Engineer: A tryptophan sits in a helical part of the site on our target, a barstar family protein from Streptomyces. The binder is a nanobody, numbered sequentially rather than by an antibody scheme.

The target is: MKCDWWTDLPPWVHGVSKSKAIEVIERSPSSIVIFRLQGSGMRDTHDLFLEFKRKMSFPGYFGHNWPALEDCLFDMTWLPSPGGYLLLIDDWSLVLSESKDEIPVLLRILEDAGSSWSQYPEAGVPFNTLLVREDEEGDV

The starting binder is: QVQLQESGGGLVQPGGSLRLSCAASGSISSFLLMGWYRQPPGKQREWVATIDSSGSTNYADSVKGRFAISRDNAKNTVYLQMNDLKPEDTAVYYCNALTFWSDSWGQGTQVTVSS

Is serine 53 to aspartate, in CDR2, deleterious to binding?

Analyst: Yes, it is predicted to be. Every structure and outcome here is a model's plausible guess, not a measurement. Binder Ser53 only grazes target Pro104, and the mutant has no reliable pose. A charge may be unwelcome beside that nonpolar ring. The start remains the parent sequence.

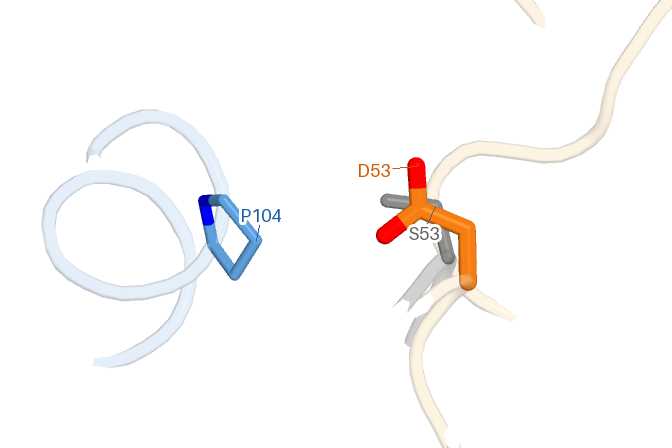
Serine 53 to aspartate near target Pro104, with the old side chain gray, the new one orange and target residues blue. Only one of the repeated predictions is pictured each time, with dashes for its possible hydrogen bonds; the description keeps to bonds found in a majority of the models.

Engineer: Would leucine 32 to histidine in CDR1, with serine 53 to asparagine, tighten or loosen the grip?

Analyst: Loosen it greatly, the prediction says. Binder Leu32 rests against target Trp92, and the mutant cannot be placed with confidence. Polar histidine may suit that tryptophan less well, though either mutation could be responsible.

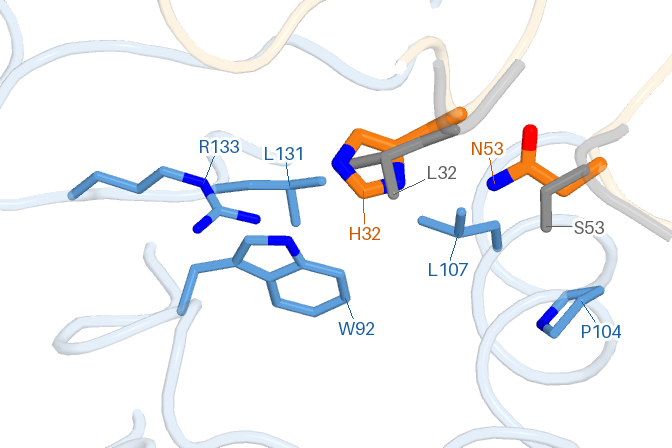
Leucine 32 to histidine and serine 53 to asparagine, with target Trp92 and Pro104.

Engineer: Is the binder worse after serine 102 to glycine, in CDR3?

Analyst: No, it is predicted to bind better. Binder Ser102 skims target Gly15 and Val16, whereas glycine forms a backbone-to-backbone hydrogen bond with Gly15. Its flexibility probably lets the loop settle against that strand. The framework also gains packing on target Met1, while binder Phe100 leaves target Ser93. This becomes the parent sequence.

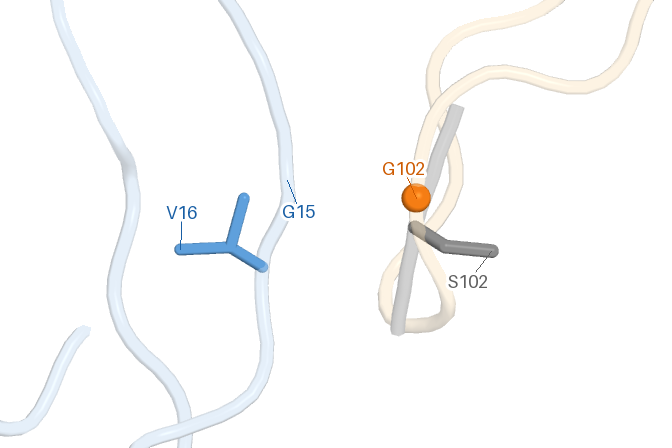
Serine 102 to glycine, with target Gly15 and Val16.

Engineer: Are phenylalanine 100 to leucine and tryptophan 101 to aspartate, both in CDR3, deleterious?

Analyst: No, the pair is modelled as advantageous. Leucine keeps the packing on target Trp92 and the backbone hydrogen bond to target Arg133, and also leans on that arginine. Aspartate trades tryptophan's packing on target Arg133 and Glu136 for a salt bridge to Arg133, despite Glu136's like charge nearby. Binder Asn58 gains a hydrogen bond to target Arg108. Neither mutation can be credited alone, and both carry forward.

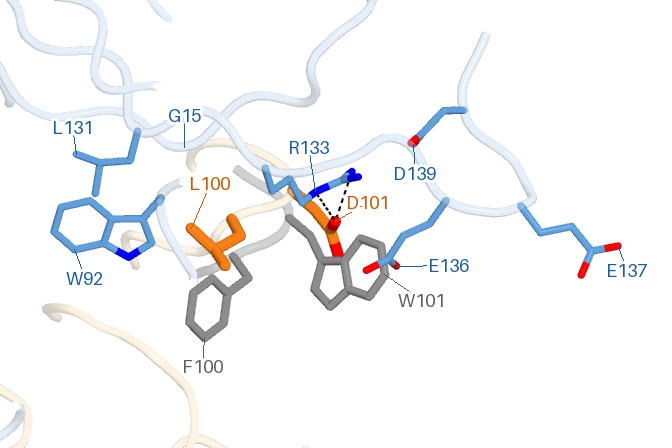
Phenylalanine 100 to leucine and tryptophan 101 to aspartate, with target Trp92, Arg133 and Glu136.

Engineer: Would leucine 100 to isoleucine, with aspartate 103 to serine in CDR3, tighten or loosen the hold?

Analyst: It is expected to loosen sharply. Isoleucine touches target Trp92 and Ser93 but loses its packing and hydrogen bond with Arg133, and binder Asp101's salt bridge goes too. Serine swaps contact with target His14 for hydrogen bonds to the Gly15 backbone. Letting go of Arg133 may hurt, but so may the serine.

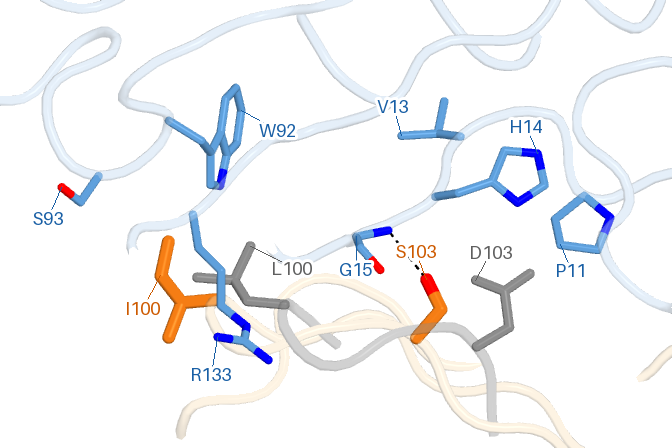
Leucine 100 to isoleucine and aspartate 103 to serine, with target His14, Gly15, Trp92 and Arg133.

Engineer: Does leucine 98 to phenylalanine, in CDR3, make a worse binder than the parent sequence?

Analyst: Yes, far worse in the prediction. Binder Leu98 lies against the target strand at Val13 and His14, and no dependable pose emerges with phenylalanine. The ring is presumably too bulky there.

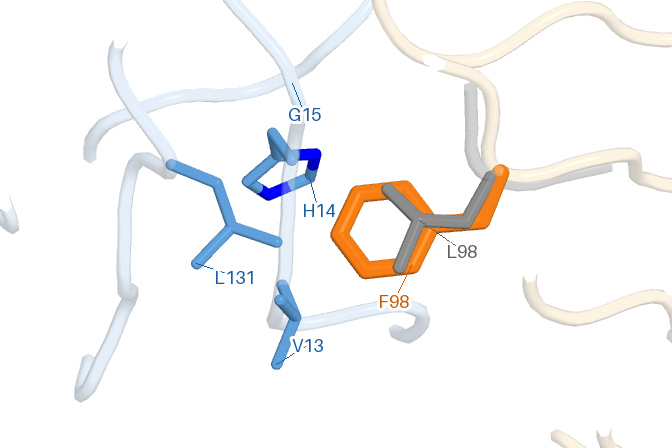
Leucine 98 to phenylalanine, overlaid on the parent's pose, with target Val13 and His14.

Engineer: Is it deleterious to combine aspartate 52 to phenylalanine and serine 54 to glycine, in CDR2, with leucine 100 to phenylalanine and aspartate 101 to tryptophan?

Analyst: No, predicted binding improves. Binder Asp52 meets only target Pro104, while phenylalanine spreads across Pro104, Leu107 and Arg108, a helical surface rich in nonpolar carbon. Position 54 still just brushes Pro104. The restored Phe100 covers target Trp92, Ser93 and Arg133, and Trp101 replaces the salt bridge with packing on Arg133 and Glu136. Binder Trp47 gains target Trp12 and Glu111.

Because positions 100 and 101 simply revert, the advance over the earlier Gly102 mutant points to the CDR2 pair, although those two are not separated. All four mutations enter the parent sequence.

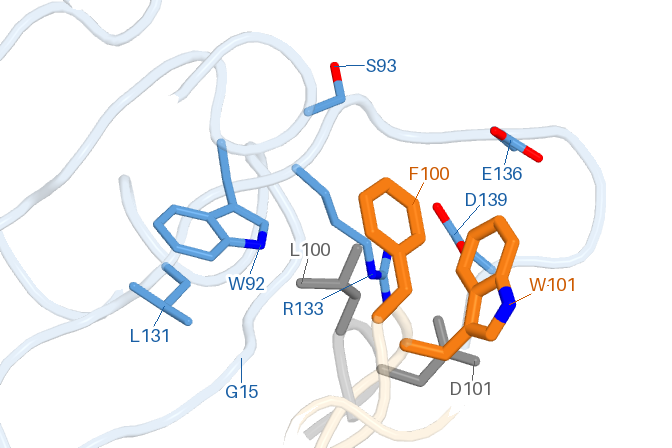
Leucine 100 to phenylalanine and aspartate 101 to tryptophan, with target Trp92, Ser93, Arg133 and Glu136.

Engineer: Would serine 56 to methionine and asparagine 58 to lysine, in CDR2, tighten or loosen the grip?

Analyst: Loosen it considerably, as modelled. Methionine adds packing on target Pro104 and Arg108, and lysine forms a salt bridge with target Asp112. But binder Asn58's hydrogen bonds to target Arg108, Glu111 and Asp112 disappear, along with some framework packing. A salt bridge may be a poor substitute for an amide that bonds to both charges.

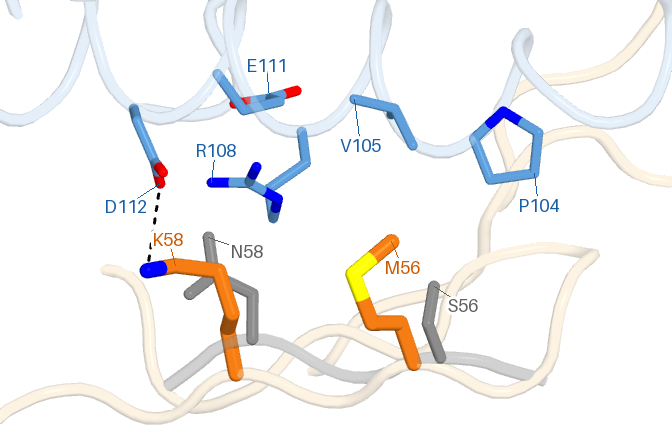
Serine 56 to methionine and asparagine 58 to lysine, with target Pro104, Arg108, Glu111 and Asp112.

Engineer: Is binding worse after threonine 50 to serine and phenylalanine 52 to serine, in the same loop?

Analyst: Yes, computed binding is much worse. Binder Thr50 both touches and hydrogen-bonds to target Glu111, and binder Phe52 covers the adjoining helix surface. The mutant's placement is uncertain, but two serines probably offer too little to pack against.

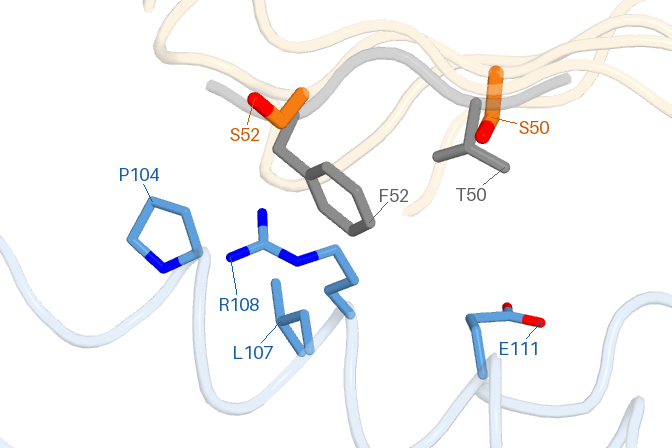
Threonine 50 to serine and phenylalanine 52 to serine, with target Pro104, Leu107, Arg108 and Glu111.

Engineer: Is aspartate 103 to serine deleterious on its own?

Analyst: Yes, severely so in the prediction. Binder Asp103 now only skirts target Cys3, Pro11 and Val13 through Gly15, and serine makes no stable contact. Those local contacts do not explain so large a loss. The effect may be indirect, since binder Trp47 loses its packing on target Glu111, and binder Thr50 its hydrogen bond there.

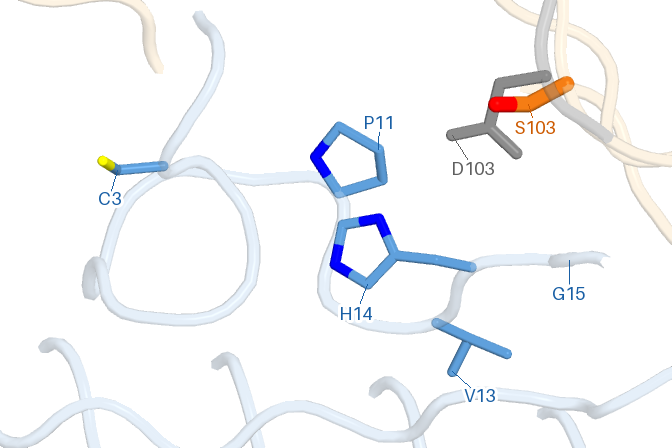
Aspartate 103 to serine, with target Cys3, Pro11 and His14.

Engineer: Would pairing serine 56 to isoleucine with aspartate 103 to serine tighten or loosen the hold?

Analyst: The predicted hold is far looser. Isoleucine only brushes target Pro104, Val105 and Arg108, adding little to the old glancing contact, and binder Ser103 hardly reaches target His14 and Gly15. Binder Trp47 and Thr50 again lose hold of target Glu111, so the mutation at 103 could be enough to account for this.

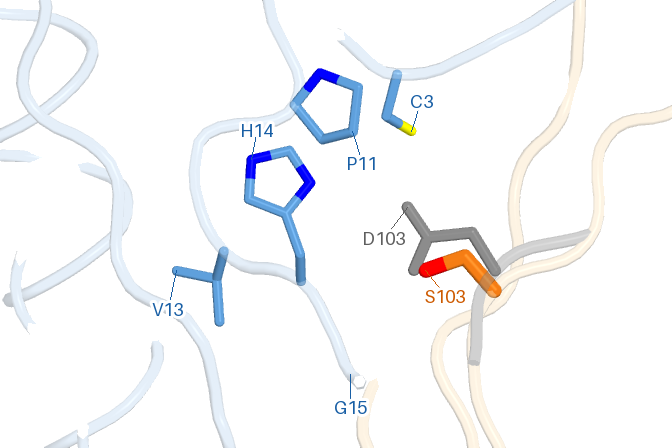
Aspartate 103 to serine, with target Val13, His14 and Gly15.

Engineer: Is the binder worse after glycine 54 to tryptophan and asparagine 58 to lysine?

Analyst: Yes, it is expected to bind far worse. No trustworthy pose remains to inspect. Lysine may again disrupt the bonds to target Arg108, Glu111 and Asp112, or tryptophan may crowd target Pro104, which glycine scarcely meets.

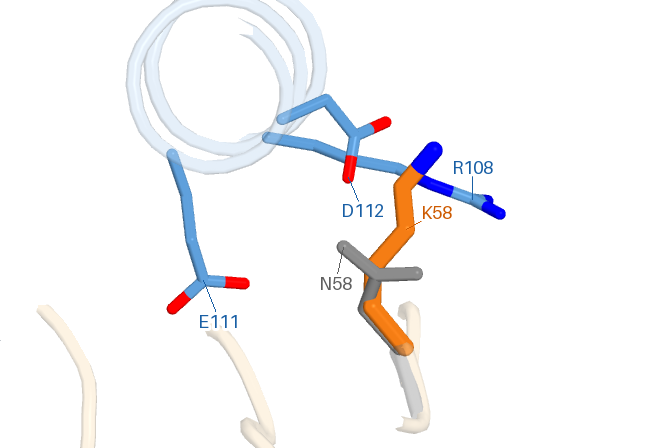
Asparagine 58 to lysine, overlaid on the parent's pose, with target Arg108, Glu111 and Asp112.

Engineer: Is phenylalanine 100 to proline deleterious?

Analyst: Yes, it is modelled as deleterious. Proline keeps the backbone hydrogen bond to target Arg133 but gives up the packing on Trp92, Ser93 and Arg133, suggesting that the side chain matters as well. Binder Asp103 gains bonds to target His14 and Gly15, while binder Trp47 and Thr50 lose target Glu111.

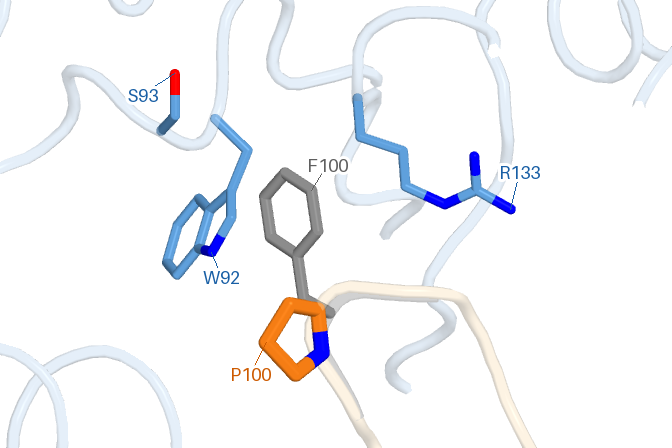
Phenylalanine 100 to proline, with target Trp92, Ser93 and Arg133.

Engineer: Would threonine 57 to valine in CDR2, with phenylalanine 100 to lysine, tighten or loosen the grip?

Analyst: Loosen it a great deal, by prediction, leaving no convincing pose. Binder Thr57 only grazes target Arg108, while lysine would replace the ring on target Trp92 with a positive charge near target Arg133. Repulsion is plausible, but valine may contribute.

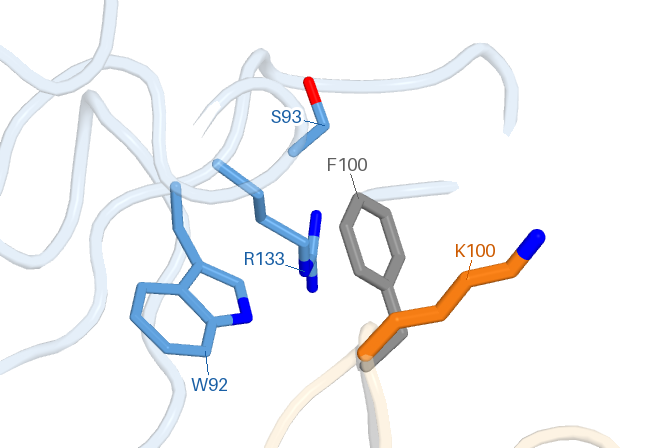
Phenylalanine 100 to lysine, with target Trp92, Ser93 and Arg133.

Engineer: Is binding worse with threonine 50 to isoleucine, phenylalanine 52 to methionine, leucine 98 to glycine and aspartate 103 to glycine?

Analyst: Yes, the computed result is far worse. Isoleucine lacks the hydroxyl that bonds to target Glu111, methionine replaces the ring on the helix, and the glycines remove side chains facing target Val13 and His14. The pose is unresolved, and any of these could matter.

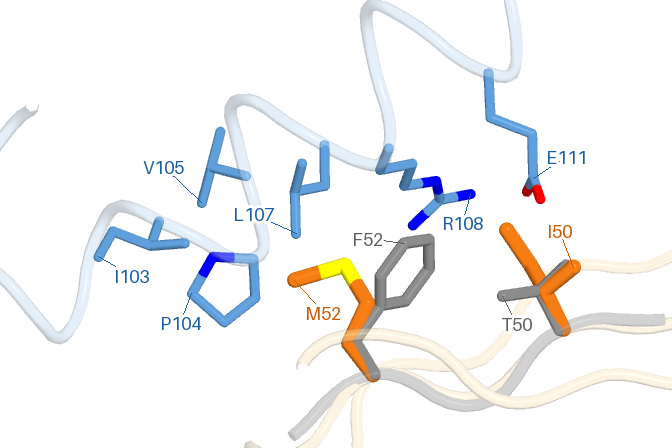
Threonine 50 to isoleucine and phenylalanine 52 to methionine, overlaid on the parent's pose, with target Pro104, Leu107 and Glu111.

Engineer: Are asparagine 58 to tyrosine and leucine 98 to phenylalanine deleterious together?

Analyst: Yes, predicted binding falls steeply, and the mutant has no clear placement. Phenylalanine facing target Val13 and His14 already fares badly alone. Tyrosine may also upset the hydrogen bonds around target Arg108, but its share is unknown.

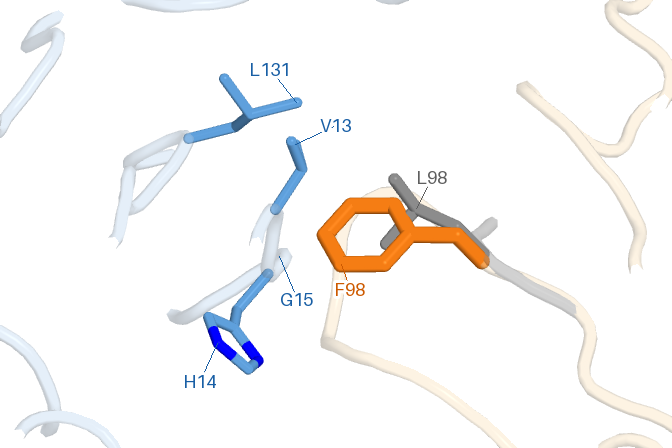
Leucine 98 to phenylalanine, overlaid on the parent's pose, with target Val13, His14 and Leu131.

Engineer: Which design comes out best?

Analyst: The parent sequence carrying Phe52, Gly54 and Gly102. It is predicted to bind far better than the start, with a confidently modelled interface.

Its sequence is: QVQLQESGGGLVQPGGSLRLSCAASGSISSFLLMGWYRQPPGKQREWVATIFSGGSTNYADSVKGRFAISRDNAKNTVYLQMNDLKPEDTAVYYCNALTFWGDSWGQGTQVTVSS

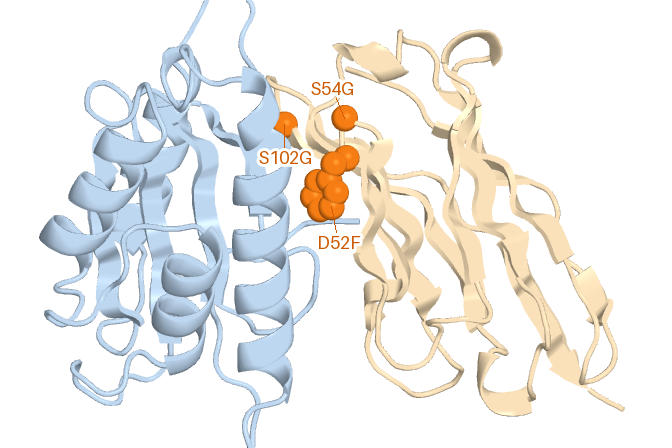
The whole final complex, with the target pale blue, the binder pale orange and side chains that differ from the start as orange spheres.

Engineer: What does this target want from a binder?

Analyst: Along the target helix from Pro104 to Asp112, the predictions favor an aromatic ring at binder position 52, accompanied by Gly54, and compact hydrogen-bonding side chains at Thr50 and Asn58. Against the target strand from Val13 to Gly15, they favor aliphatic Leu98, flexible Gly102 and Asp103, despite that aspartate's sparse contacts.

Binder position 100 does best with a hydrophobic side chain reaching target Trp92 and Arg133, while 101 can meet Arg133 with tryptophan or, alongside Leu100, aspartate. Framework Tyr37, Arg45, Trp47 and Trp105 cover the target loop around Pro10 and Pro11.

The predictions argue against aspartate at binder position 53, phenylalanine at 98, proline at 100 and serine at 103. Lysine at 58 or 100, and serines at 50 and 52, also look unfavorable, though that evidence comes only from combined mutations.